# Side-chain replacements in a minibinder against PilT

The target was the twitching motility protein PilT from Comamonadaceae.

Target sequence: MPGNRYLLDTNALVALLQGNPELAKLTQQAHWLGVSVINVLEFSSFDGLGDQDRYLLSQLVARITVVDVAYGNNELMTNIIALRQTRALKLPDAIVMASAALYQATVLTNDTQLLNLGKADSGYRTCGFSVVE

Starting binder: MSLSEEELEELYEEFIEFLEENFPDLPPDEEKWREFFFAFFDGLDPTDPDFEERALFMFFLFARRLRRLRRRRRRRR

Folding the sequences together gives this model.
């Protein structure tokens, strides 16, 4: 049975690694879980990142898909460019959305621009998550 | 595959030992936090060859949640 497939945006990745229970449940039940290499770079660049944060990120990425941005991946490149041109997405957001679509995954995000894109366009899927503990 | 109630009890006992060693600033076992633990861990698969590694990862996530909940309570005072 195919199950839920999720790609985390950077804020969702942060919330998961801080113990958000909804995200922990969703990701535990997922048949596929991923992030973009851009999400890893953004997370790893935060001021005040501690050794425990680095440890938890390393454990997570060892068990999930980290989607690269490879020049030779024509589908990914084409989709990123199209999102930038037709939806006015900033480059990191276009990479996240195109990466998720490549793997038929839903982007977990609370960004209203991305949530609206998921409602309006049948080619892209997004889902919010609760920040209440 | 999911943990039975009995397996969750055993895992919770291991979690308490983990807390004492790695998060000594957190309070002792409280009934509300035990309930949160059971809900947090109920989908972990005991037949997974990586079960112990995944459980440890989830121990850290849950402990970080408990610490955040405690900090919010203290700030309100």
């Amino acid at each position: 049975m195919p199950g839920n497939r999720y790609l985390l945006d950077t804020n969702a990745l942060v919330a998961l690694l801080q113990g958000n229970p909804e995200l922990a449940k969703l990701t535990q039940q997922a048949h596929w879980l991923g992030v973009s290499v851009i999400n890893v770079l953004e997370f790893s660049s935060f001021d005040g990142l501690g050794d425990q944060d680095r440890y938890l990120l390393s454990q997570l990425v060892a068990r999930i898909t980290v989607v690269d941005v490879a020049y030779g991946n024509n589908e990914l490149m084409t989709n990123i460019i199209a999102l930038r041109q037709t939806r006015a997405l900033k480059l990191p957001d276009a990479i996240v959305m195109a990466s998720a679509a490549l793997y038929q995954a839903t982007v977990l995000t609370n960004d209203t621009q991305l949530l609206n894109l998921g409602k309006a366009d049948s080619g892209y899927r997004t889902c919010g998550f609760s920040v209440v503990e | 595959m999911s943990l039975s109630e009995e397996e969750l009890e055993e895992l919770y006992e291991e979690f308490i030992e983990f807390l004492e060693e790695n998060f000594p600033d957190l309070p002792p076992d409280e009934e509300k936090w035990r309930e949160f633990f059971f809900a947090f861990f109920d989908g972990l698969d005991p037949t997974d060859p990586d079960f112990e590694e995944r459980a440890l990862f989830m121990f850290f996530l849950f402990a970080r949640r408990l610490r955040r909940l405690r900090r919010r309570r203290r700030r309100r005072r």

Every structure and binding outcome here was computed, and none was measured.

1. Carrying R64K, the binder was predicted to attach less firmly than the starting design, which remained the reference. In the binder's third helix, R64 packed against target Q18, Q52 and L56, formed a salt bridge with D53, and hydrogen-bonded to Q52 and the L17 backbone. Lysine kept all but the backbone bond, which probably needs arginine's longer, branched tip. New salt bridges from binder D50 and E53 to target R63 did not compensate.

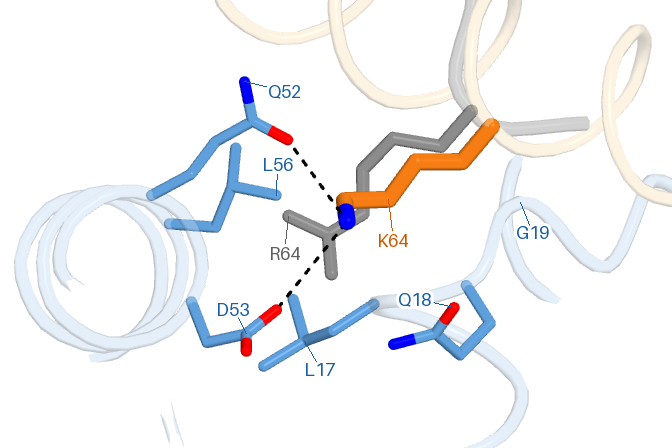
R64K near target L17, Q52 and D53, with the old side chain gray, the new one orange and target residues blue. Throughout, dashed lines are the polar contacts of just the one model drawn; only those that persist from model to model count as bonds in the text.

2. With F41L, the binder formed a predicted interaction far weaker than that of the reference. F41, in the second helix, only grazed target Q28, yet the leucine design could not be placed reliably on the target. The contacts do not explain this.

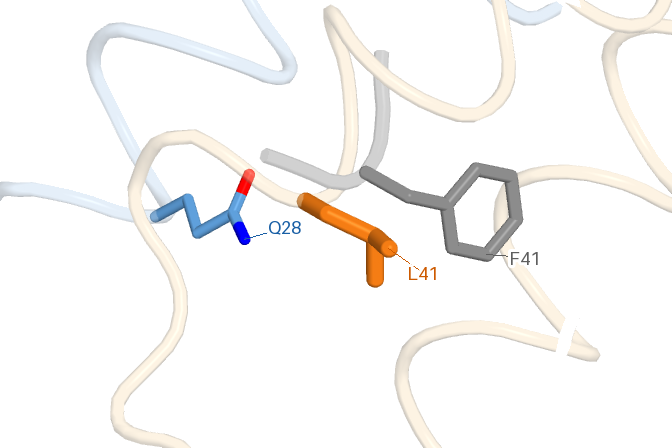
F41L beside target Q28, with the variant laid onto the earlier pose.

3. The modelled interaction between the target and the F23L design suffered badly. Binder F23 lay in a loop and hardly reached target Q52, but leucine left the binding position uncertain. The ring may support the binder's own fold, though the target contacts cannot show that.

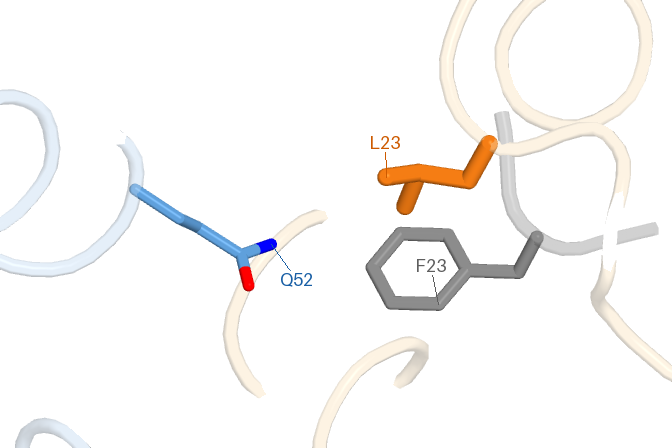
F23L beside target Q52.

4. Carrying L69I, the binder was expected to hold the target less firmly. L69, in the third helix, rested against target E133, whereas isoleucine made no lasting contact, perhaps because it branches closer to the backbone. Binder M58 also lost its packing against target Q28.

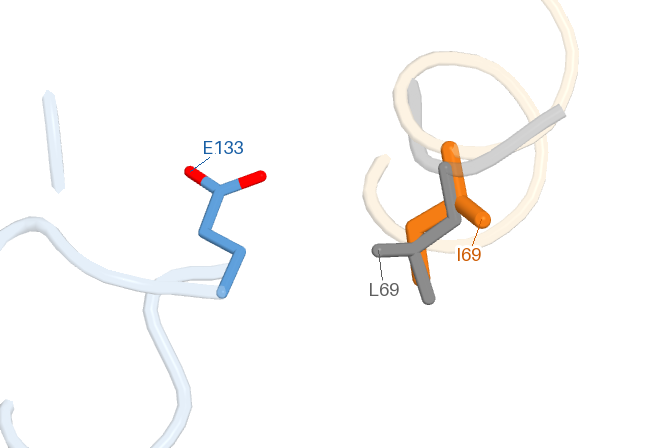
L69I beside target E133.

5. With L61R, the computed interaction was far weaker than the reference's. L61, in the third helix, packed against target L16 and L17, and arginine gave no dependable binding arrangement. A long, charged side chain was probably a poor fit for this nonpolar spot.

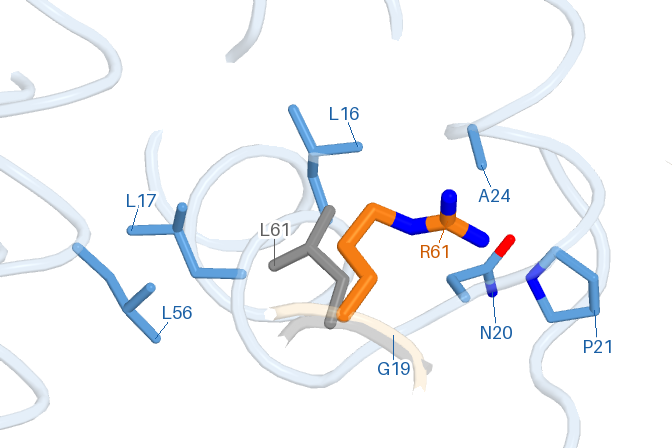
L61R among target L16, L17, G19 and L56.

6. The predicted interaction between the target and the R65Y design benefited, and this design became the reference. Both side chains lay against target G19 and P21 from the third helix, but a flat ring plausibly covers glycine and proline better than a flexible, charged chain. Elsewhere, binder E53 gained a salt bridge to target R63 and binder R72 a hydrogen bond to the target E133 backbone, while binder M58 and L69 lost packing.

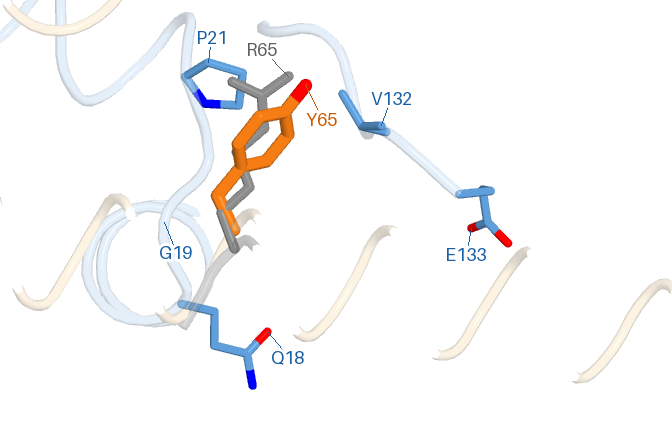
R65Y near target G19 and P21.

7. Carrying Y65E, the binder was predicted to attach far less firmly. The tyrosine had covered target G19 and P21, and with glutamate no reliable complex emerged. Glutamate offers less packing surface than tyrosine or arginine, and its negative charge may be unwelcome near target E133.

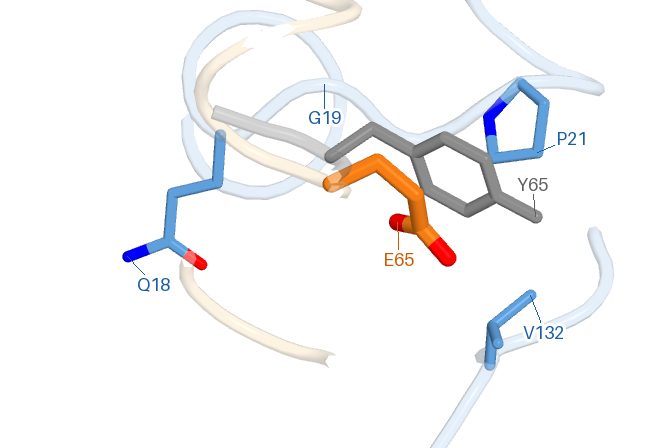
Y65E near target G19, P21 and V132, with the variant laid onto the earlier pose.

8. With R64F, the modelled interaction was much weaker than that of the reference. Phenylalanine packed against target L17, F43, D53 and L56, but could make neither arginine's hydrogen bonds nor its salt bridge. The binder shifted, pulling its F40 off target P21 and its F57 off target L17. Together with R64K, this suggested that arginine's polar contacts help hold the binder in place.

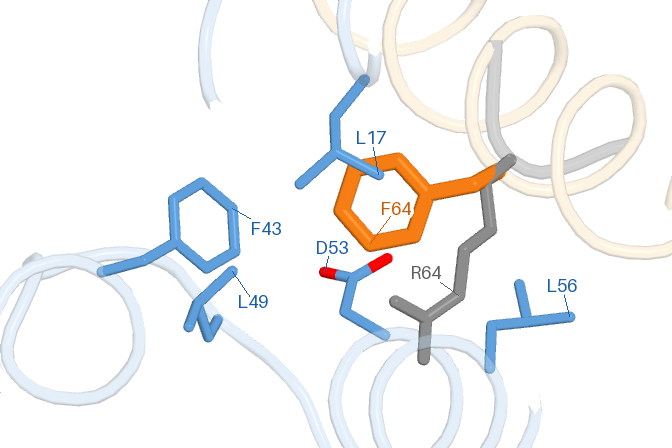
R64F near target L17, F43, D53 and L56, with the old binder laid onto the new pose.

9. The computed interaction between the target and the S4T design was essentially unaffected, and serine stayed. Neither residue, in a loop near the binder's N-terminus, made steady contact with the target. The salt bridge from binder E53 to target R63 disappeared at no evident cost.

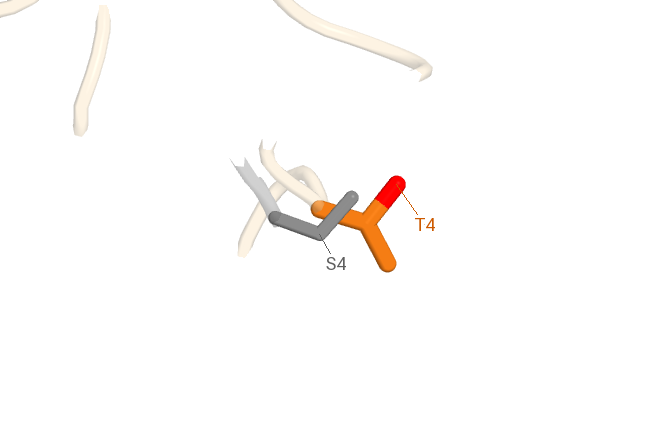
S4T, with no target residue close enough to draw.

10. Carrying D42Y, the binder was expected to attach less firmly. D42, in the second helix, formed a salt bridge with target K25. The uncharged tyrosine found no stable partner on the target, so the lost charge pair was the likely cause.

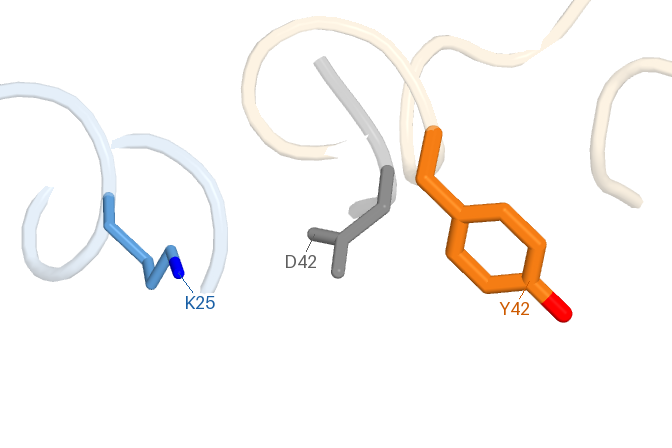
D42Y beside target K25.

11. With F60W, the predicted interaction roughly matched that of the reference, which was kept. Both rings packed from the third helix against target Q52, Y55 and L56. The site apparently had room for tryptophan but offered it nothing extra.

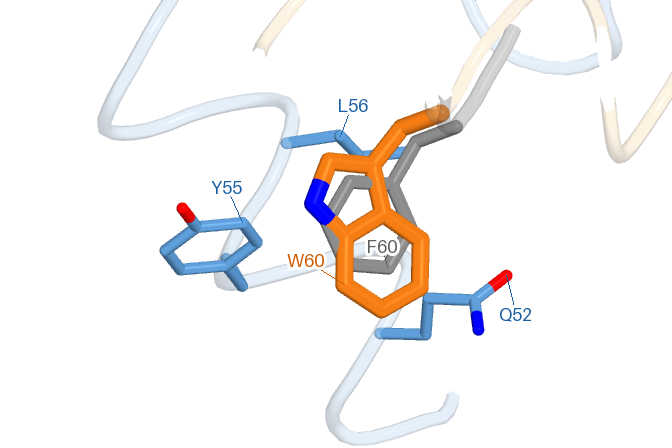
F60W against target Q52, Y55 and L56.

12. The modelled interaction between the target and the L61Y design suffered severely. Where leucine had fitted against target L16 and L17, tyrosine left the binder without a well-defined placement. Like arginine, it is larger and more polar than leucine, which suggested a snug, nonpolar site.

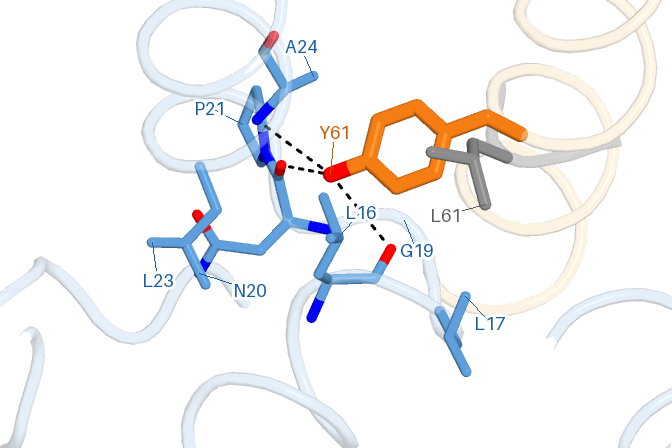
L61Y among target L16, L17, G19 and A24.

13. Carrying F40Y, the binder was predicted to attach more firmly, and this design became the reference. F40, in the second helix, packed against target P21 and A24. Tyrosine kept those contacts, extended the packing to G19 and hydrogen-bonded to its backbone. The added hydroxyl probably supplied a polar anchor without disturbing the ring's fit. Binder Y65 also picked up contact with target V132.

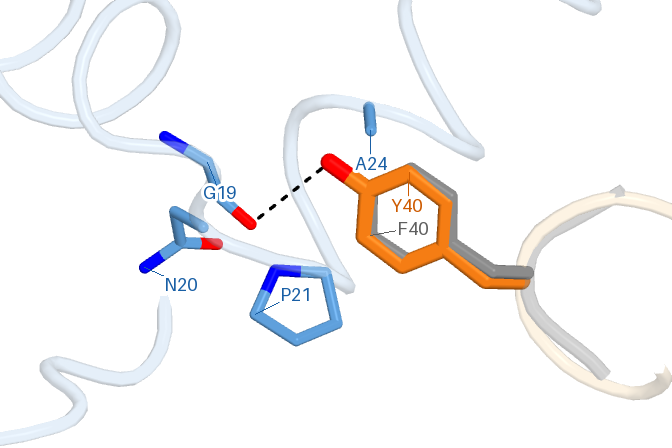
F40Y near target G19, P21 and A24.

14. With M58Y, the computed interaction was stronger than the reference's, and the replacement was carried forward. M58, in the third helix, by then only brushed target Q28. Tyrosine packed against target A24 and Q28 and hydrogen-bonded to T27, while binder Y40, G43 and L44 gained backbone hydrogen bonds to Q28. The ring seemed to fill an underused space and settle the neighboring segment. This came despite lost contacts between binder D50 and target R63, and between binder F57 and target Q59.

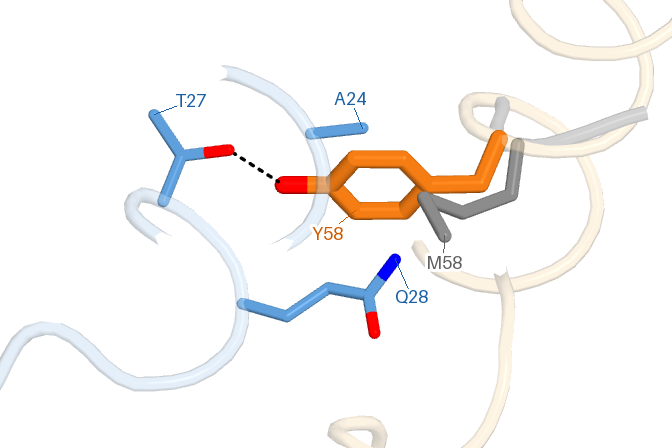
M58Y near target A24, T27 and Q28.

15. The predicted interaction between the target and the A39D design was about unchanged, so alanine stayed. Aspartate kept this second-helix position's backbone hydrogen bond to target K25 and added a salt bridge, while binder R68 lost its bond to the target V132 backbone. With binder D42 already paired to K25, another acid may have had little to add.

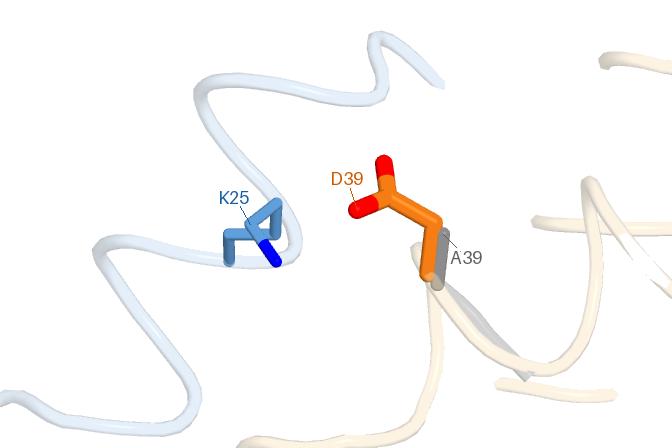
A39D beside target K25.

16. Carrying F41M, the binder was expected to attach about as firmly as the reference, which was retained. Methionine, like phenylalanine, made only glancing contact with target Q28. Given the F41L result in an earlier background, a ring was evidently not essential here. Flexible methionine may fit within the binder where branched leucine does not, but the contacts leave this open.

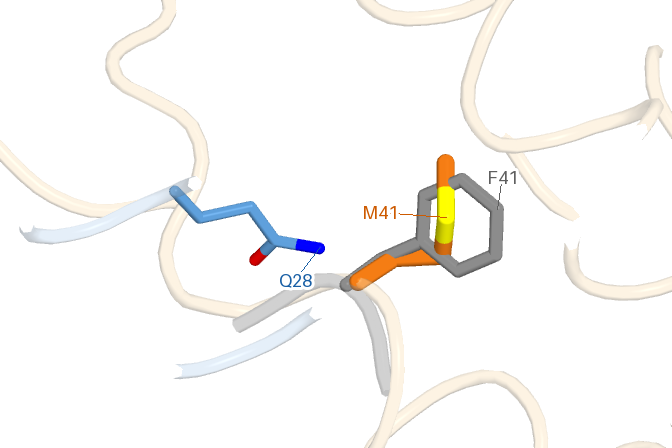
F41M beside target Q28.

The best design carried F40Y + M58Y + R65Y. It was predicted to bind far better than the starting design, with a confidently modelled interface.

Final binder: MSLSEEELEELYEEFIEFLEENFPDLPPDEEKWREFFFAYFDGLDPTDPDFEERALFYFFLFARYLRRLRRRRRRRR

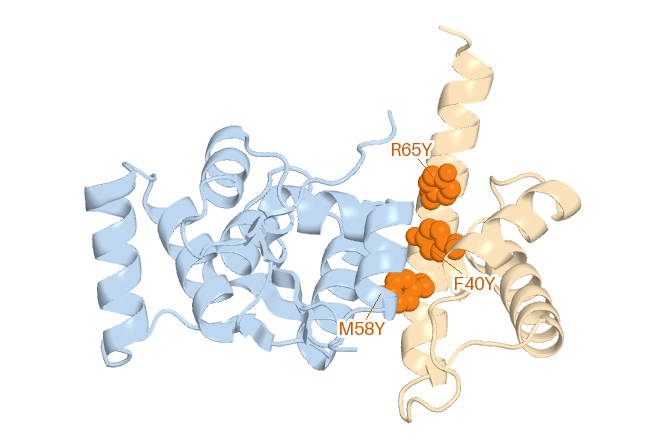
The final complex, with the target pale blue, the binder pale orange and the side chains that differ from the start as orange spheres.

Against this target, the predictions favor a nonpolar center with tyrosines alongside it. Binder L61 and F57 cover the patch around target L16, L17, L56 and L60, and an aromatic residue at binder position 60, phenylalanine or tryptophan, meets target Y55. Tyrosines at binder positions 40, 58 and 65 cover the target surface from G19 to Q28, with Y40 and Y58 adding hydrogen bonds. Arginine is preferred at position 64, where it reaches target D53, Q52 and the L17 backbone, and aspartate at position 42, opposite target K25. In the final model, binder R68 and R72 also held the target's C-terminal backbone.

The predictions argue against larger, more polar residues at binder position 61, glutamate at 65, lysine or phenylalanine at 64, tyrosine at 42 and isoleucine at 69. They also disfavor leucine at positions 23 and 41, even though both positions have little contact with the target. Extra salt bridges to target K25 or R63 showed no consistent predicted benefit.